# Designing a minibinder against a Hymenobacter HicB antitoxin

The binder covers a surface where the target's strands lie beside a helix, mixing acidic side chains with aromatic and aliphatic patches. The target is a HicB family antitoxin from a type II toxin-antitoxin system of Hymenobacter, possibly a single domain of it. The binder has 93 residues and meets this surface with its first and third helices.

Target sequence: METLTTDKYGAITGIQVITQLLCDDSGQYVAYCPALELSSYGDTEAEAHYAFEETLAFFKQDVTQRGTLNQLLLALGWQQHSALTTITYNWS

Starting binder: MSESRLARRIRRRIRYFQALFYELFPDAPEPADPDSMSLEELVRLMRRLIEIADEAEEPLLSRPDVSDRARMAFLLQANLMRPFYDRYFPDAD

Here is the predicted structure of the unmutated complex.
Amino acid sequence: METLTTDKYGAITGIQVITQLLCDDSGQYVAYCPALELSSYGDTEAEAHYAFEETLAFFKQDVTQRGTLNQLLLALGWQQHSALTTITYNWS
Amino acid sequence: MSESRLARRIRRRIRYFQALFYELFPDAPEPADPDSMSLEELVRLMRRLIEIADEAEEPLLSRPDVSDRARMAFLLQANLMRPFYDRYFPDAD
């Protein structure tokens, strides 16, 4: 079960997601996160993982800047659970 | 990161965006082939695709045949091109 948490202002405080590491037909490695529909590629497993961490950083930057995190996660099928000081999203 | 690795990463982002775009806009002009392009040509294509994605946002929001999931997935992938471009080509503009 993947989890994303924010404070009450919407700033992301934690992301726990599962990535699948695959090798495509061309021999390129793919790091794929279905929960966020994010993919990254590399010539090696390590490069694909590094590229995924970079893509995840860009994701956090974009949704923070645009204020779109809640709308995006709900559209991707995440469930929101709000408390007084934190918001938790779960995907399964 | 070497320039050849960077070019391969750009080509893969372009192909992924083109596949999503064409699925939603099948009548659009034939997509450019990133595999035949130099790094300089890929950078210009990526900048053009960022502009195309920005122009597509409003029409896509008004399409009743596109699910919220498909719309948001497309917009996420389109919006990831800009920070990638700015990170690796800050002096290209």

Every structure and outcome here comes from computation, and nothing has been measured. Each trial alters the running best, initially the starting binder, and is compared with it.

## 1. Arg87→Lys

Arg87→Lys, in binder helix 3, is predicted to improve binding and becomes the running best. Arginine packs against the target's Phe58. Lysine keeps that contact and adds a salt bridge to target Glu54, suggesting that it places its charge better while its aliphatic stem still covers the ring.

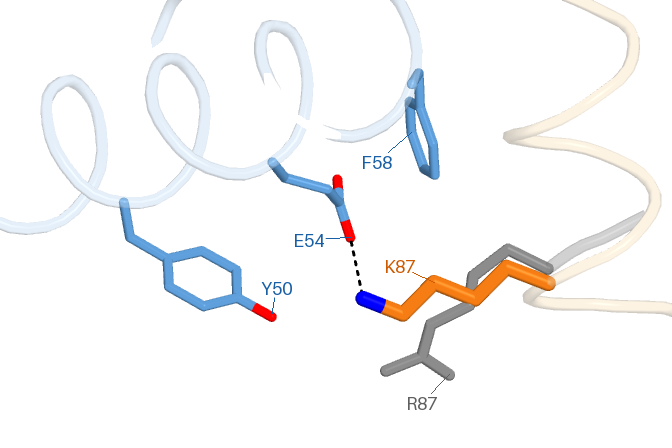
Arg87→Lys near Tyr50, Glu54 and Phe58, with the old side chain gray, the new one orange and target residues blue. Each close-up shows one of several predicted models, with close polar atoms joined by dashes; the text goes by what most predictions agree on, which may be fewer bonds.

## 2. Arg9→Leu and Met72→Ser

With Arg9→Leu in helix 1 and Met72→Ser in helix 3, predicted affinity decreases, and the pair is dropped. Arg9 forms a salt bridge with target Glu54, whereas leucine finds no lasting partner. Met72 lies against target Gln71, Leu72 and Ala75, but the short serine only grazes the latter two. Binder Arg69 also stops packing against target Leu76. Either substitution could explain the decline.

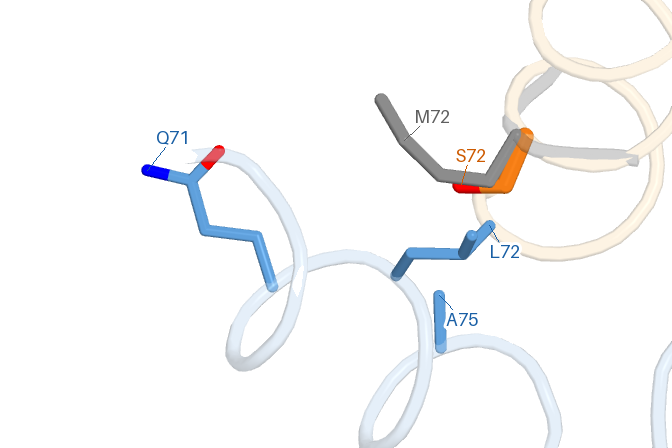
Met72→Ser beside target Gln71, Leu72 and Ala75.

## 3. Tyr88→His

Tyr88→His, in helix 3, ranks lower and is not kept. Tyrosine both hydrogen-bonds to target Glu54 and packs against it. Histidine retains the hydrogen bond alone, so the larger ring's packing probably contributes.

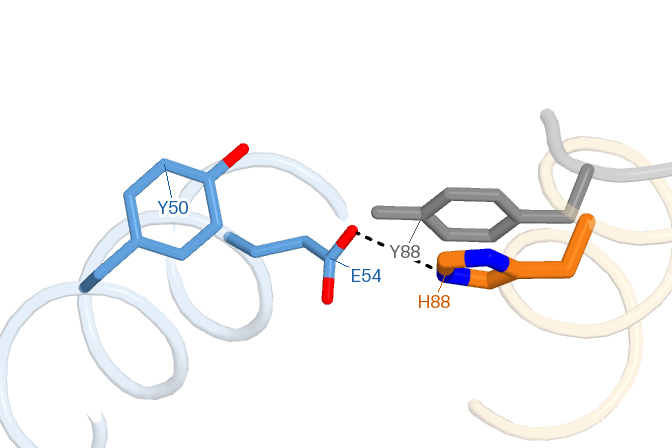
Tyr88→His with target Tyr50 and Glu54.

## 4. Arg12→Gly

Arg12→Gly, in helix 1, is predicted to be neutral, so the running best stands. Arginine hydrogen-bonds to target Gln28, packs against Gln28 and Tyr41, and forms a salt bridge with Asp43. Glycine merely brushes Tyr41. Neighbors may compensate, since binder Arg8 and Arg9 now pack against target Gln28 and Ala51, respectively, and binder Tyr16 hydrogen-bonds to target Glu37.

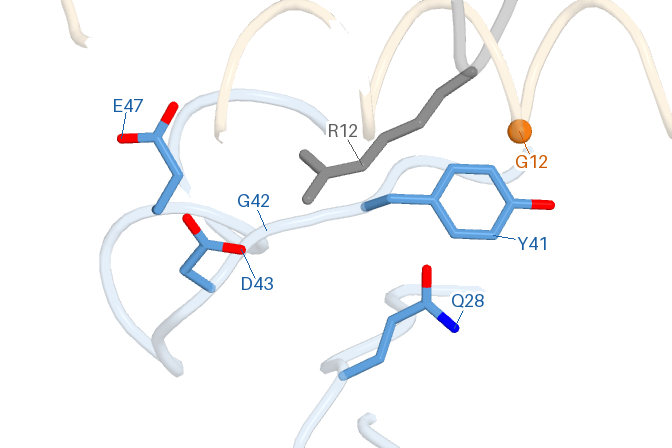
Arg12→Gly among target Gln28, Tyr41, Asp43 and Glu47.

## 5. Tyr88→Phe

Tyr88→Phe is predicted to impair binding severely and is rejected. The variant has no reliable placement on the target, so its contacts cannot be read. Phenylalanine lacks only the hydroxyl, which points to the importance of tyrosine's hydrogen bond with target Glu54.

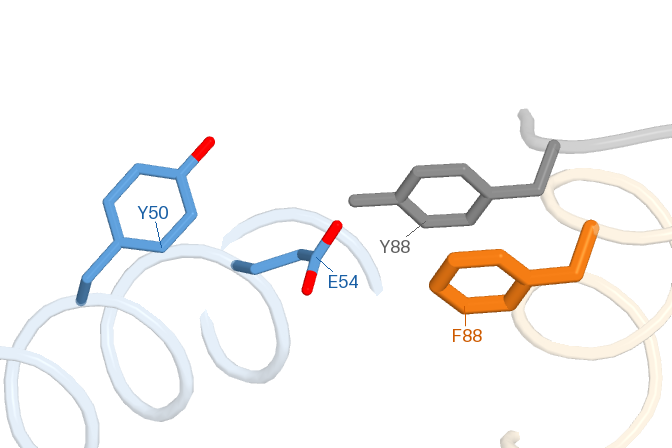
Tyr88→Phe near target Tyr50 and Glu54.

## 6. Phe84→Ser

Predicted affinity decreases sharply with Phe84→Ser, in helix 3, and phenylalanine stays. Its ring rests against target Phe58, while the serine variant yields no trustworthy model of the complex. A small polar side chain presumably cannot replace this aromatic packing.

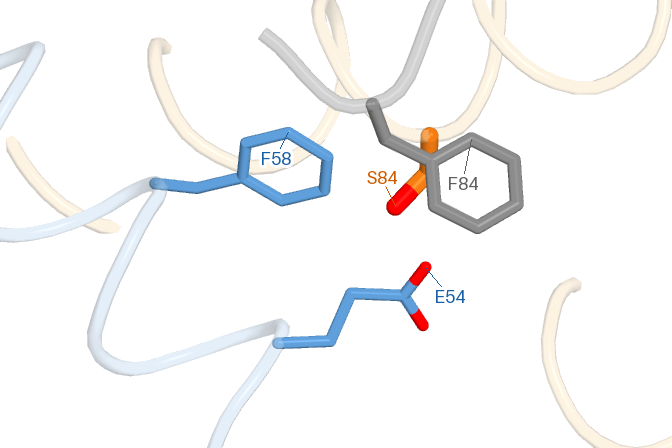
Phe84→Ser facing target Glu54 and Phe58.

## 7. Arg12→Phe

Arg12→Phe ranks higher and is carried forward. Arginine's polar links to target Gln28 and Asp43 give way to a ring lying across Val30, Ser39, Ser40 and Tyr41 on the target's strands. Binder Arg8 gains packing against Tyr41, and binder Arg13 moves its hydrogen bond from target Thr55 to the backbone of Ser39. The benefit may come from the ring's fit, these neighboring adjustments, or both.

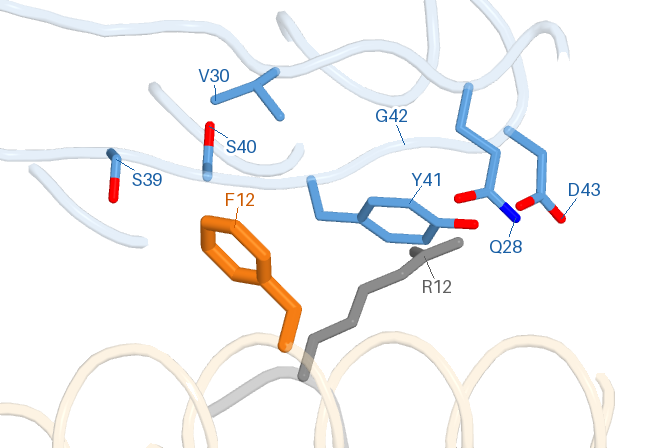
Arg12→Phe over target Gln28, Val30, Ser39, Ser40, Tyr41 and Asp43.

## 8. Tyr16→Lys

Tyr16→Lys, in helix 1, is predicted to stabilize the complex and joins the running best. Tyrosine packs against target Ser39, which lysine scarcely reaches, while binder Leu76 gains contact with target Glu37. The contacts do not clearly explain the gain, though a positive charge may suit this acidic surface.

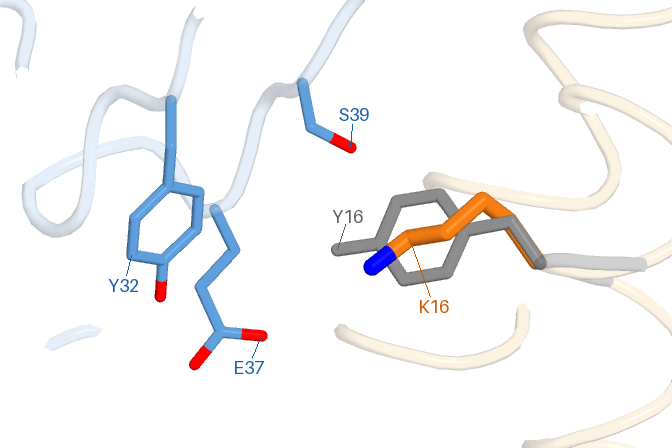
Tyr16→Lys near target Tyr32, Glu37 and Ser39.

## 9. Arg9→Lys and Lys16→Leu

Together, Arg9→Lys and Lys16→Leu are predicted to be deleterious, and neither is kept. Position 9 trades its salt bridge with target Glu54 for a hydrogen bond to the backbone of Tyr41. Leu16, like the lysine before it, only skims target Ser39. Binder Leu76 and Leu80 lose their respective contacts with target Glu37 and Thr55. Both Arg9 variants lose the salt bridge and rank lower, but each carries a second substitution, leaving the cause open.

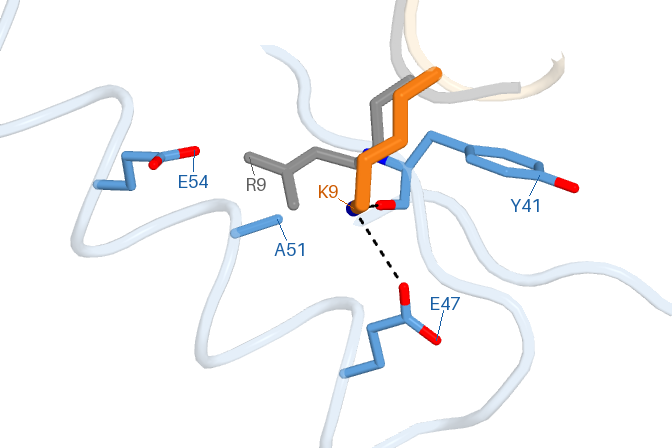
Arg9→Lys with target Tyr41, Glu47, Ala51 and Glu54.

## 10. Arg69→Trp and Tyr88→Lys

The combination of Arg69→Trp and Tyr88→Lys, both in helix 3, ranks far lower and is discarded. Arg69 forms a salt bridge with target Glu37 and meets target Leu76 through packing and a backbone hydrogen bond, while Tyr88 engages target Glu54. The variant cannot be positioned with confidence. Tryptophan has no charge to pair with Glu37 and lysine has no ring, but their effects cannot be separated.

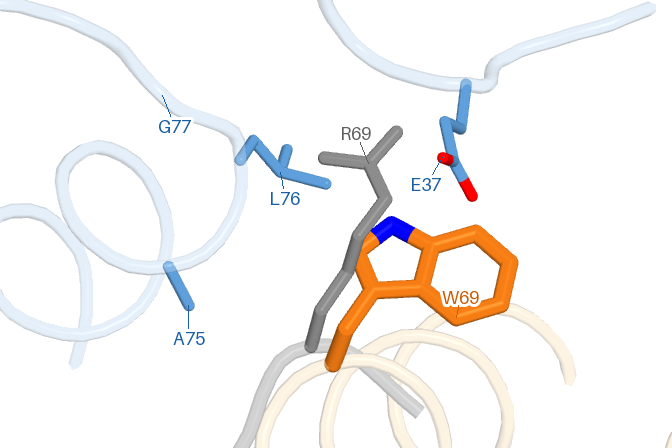
Arg69→Trp near target Glu37, Ala75 and Leu76, with the variant laid onto the earlier design's pose.

## 11. Arg8→Phe

Arg8→Phe, in helix 1, is predicted to destabilize the complex greatly, so arginine remains. Both side chains pack against target Tyr41, but only arginine forms a salt bridge with Asp43 in the adjoining loop. Binder Phe12 also loses contact with target Val30, and binder Leu76 with target Glu37. The charge pair likely helps hold helix 1 in place.

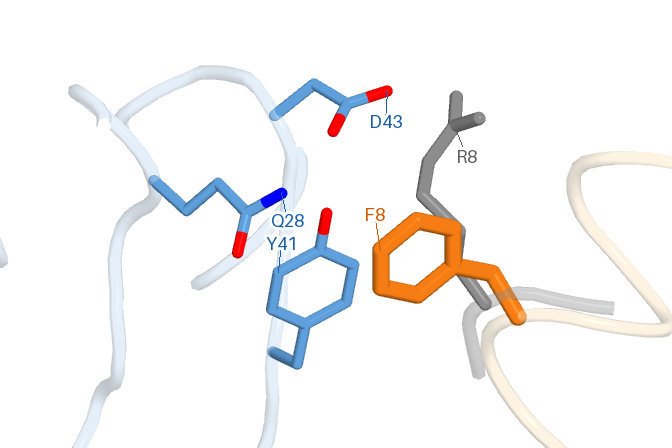
Arg8→Phe beside target Gln28, Tyr41 and Asp43.

## 12. Leu80→Gln

Leu80→Gln, in helix 3, leaves predicted affinity about the same and is not adopted. Leucine packs against target Thr55 and Phe58. Glutamine gives up Phe58 but stays against Thr55 and hydrogen-bonds to its backbone. Among other shifts, binder Asn79 and Lys87 gain hydrogen bonds to target Asp62 and Tyr50, respectively. The new polar contacts may offset the lost packing.

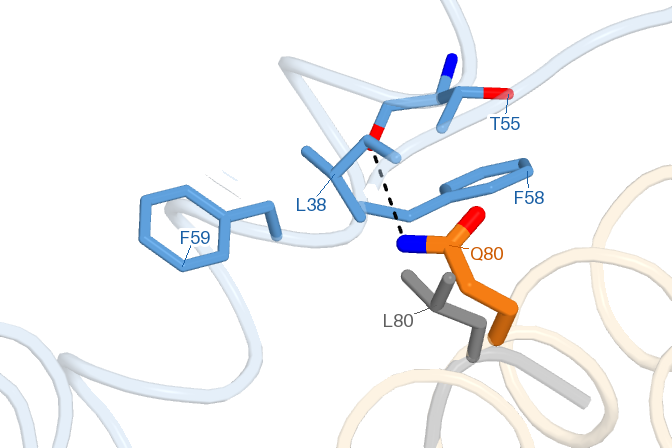
Leu80→Gln among target Leu38, Thr55, Phe58 and Phe59.

## 13. Asn79→Met

Asn79→Met, in helix 3, ranks lower and is set aside. Asparagine packs against target Asp62 and Arg66 and hydrogen-bonds to Arg66. Methionine lies against Phe59 and Asp62 without that bond, and binder Leu80 loses contact with target Phe58. A small amide seems to suit these charged neighbors better than a flexible hydrophobic chain.

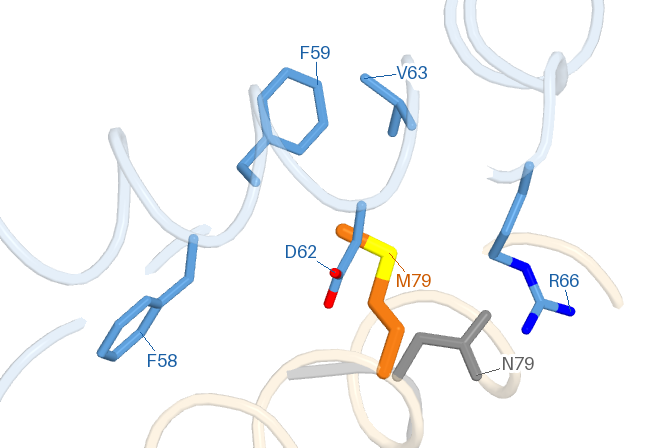
Asn79→Met near target Phe58, Phe59, Asp62 and Arg66.

## 14. Phe12→Asp

Phe12→Asp is predicted to be roughly neutral, and the running best keeps phenylalanine. Of the ring's partners on the target's strands, aspartate retains only Tyr41. Binder Arg8 exchanges its packing against Tyr41 for a hydrogen bond to target Gln28, and binder Leu76 and Leu80 each lose some packing. The contacts do not explain why this costs so little. As with glycine earlier, the result suggests a tolerant position where broad packing is optional.

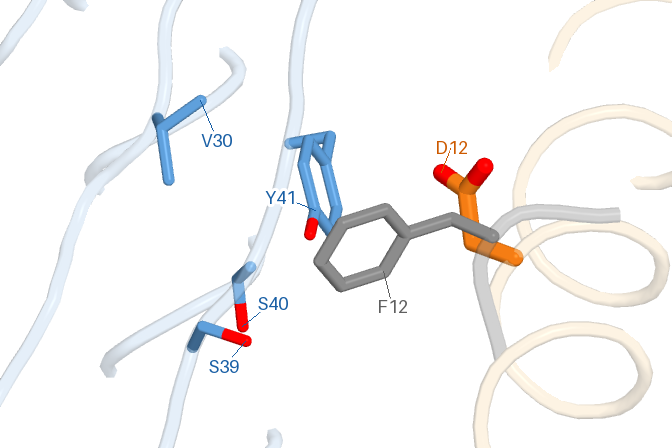
Phe12→Asp over target Val30, Ser39, Ser40 and Tyr41.

## 15. Tyr88→Asp

With Tyr88→Asp, predicted affinity decreases steeply, and the variant is rejected. Tyrosine's hydrogen bond and packing with target Glu54 vanish, and aspartate makes no persistent contact with the target. It is short and would probably be repelled by the glutamate. Other contacts rearrange too, with binder Arg82 coming close to the like-charged target Arg66.

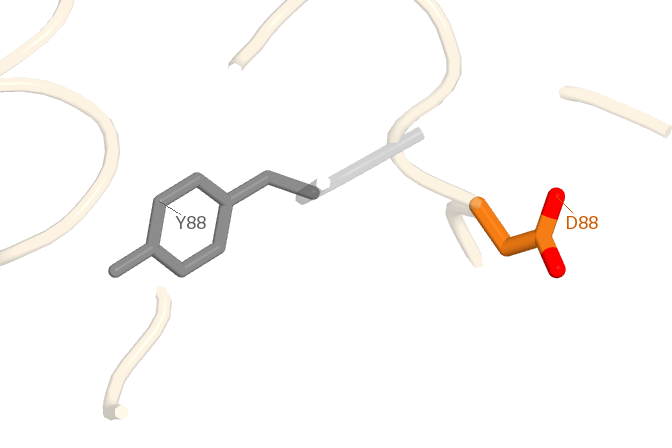
Tyr88→Asp, with the old binder laid onto the new pose and no target residue close enough to be drawn.

## 16. Met46→Ala and Pro83→Leu

Met46→Ala in helix 2 and Pro83→Leu in helix 3 are jointly predicted to be beneficial, and both are kept. Position 46 has no consistent target contact before or after. Proline packs against target Phe58, and leucine extends that contact to Gln61. Binder Asn79 gains a hydrogen bond to target Asp62, and binder Arg69 shifts its backbone partner from target Leu76 to Ala75, while binder Met72 and Leu76 lose some packing. Replacing proline could also steady the helix, but neither substitution is tested alone.

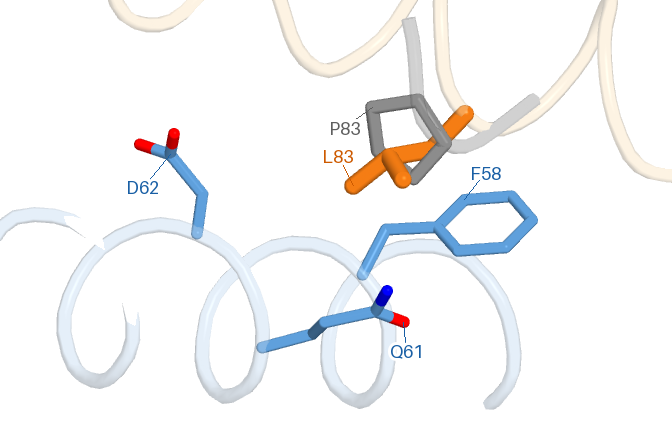
Pro83→Leu beside target Phe58, Gln61 and Asp62.

## The best design

The overall best carries Arg12→Phe, Tyr16→Lys, Met46→Ala, Pro83→Leu and Arg87→Lys. It ranks far higher than the starting binder, and its interface is predicted with confidence.

Final binder: MSESRLARRIRFRIRKFQALFYELFPDAPEPADPDSMSLEELVRLARRLIEIADEAEEPLLSRPDVSDRARMAFLLQANLMRLFYDKYFPDAD

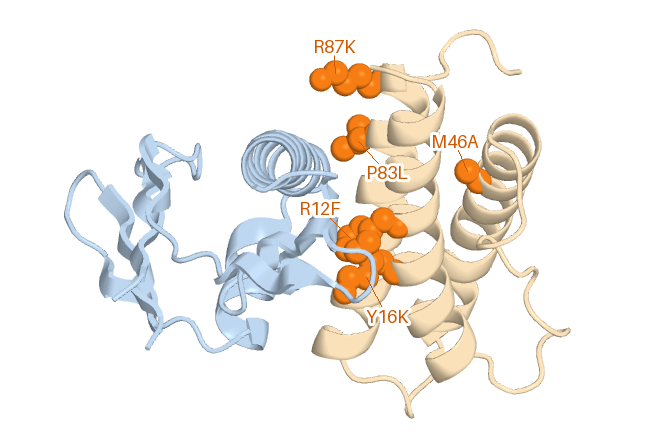
The final complex, with the target pale blue, the binder pale orange and side chains that differ from the start as orange spheres.

## What this target wants from a binder

The predictions favor positive side chains facing the target's acidic residues. The clearest cases are binder Arg8 at target Asp43 and binder Lys87 at target Glu54. Binder Arg5, Arg9 and Arg69 also form salt bridges, although none is tested alone. Lysine is preferred over tyrosine at binder position 16.

Target Phe58 is the center of hydrophobic packing, surrounded by binder Leu80, Leu83, Phe84 and Lys87. Position 84 appears to need a large nonpolar side chain, whereas position 80 tolerates glutamine. Binder position 88 favors tyrosine, which offers target Glu54 both a ring and a hydrogen bond, and position 79 favors asparagine near target Asp62 and Arg66. Position 12 is permissive, though phenylalanine ranks above arginine there.

The predictions argue against removing the charge at binder position 8, shrinking Phe84 to a polar residue, putting methionine at position 79, and replacing Tyr88, especially with an acid or a ring that cannot donate a hydrogen bond.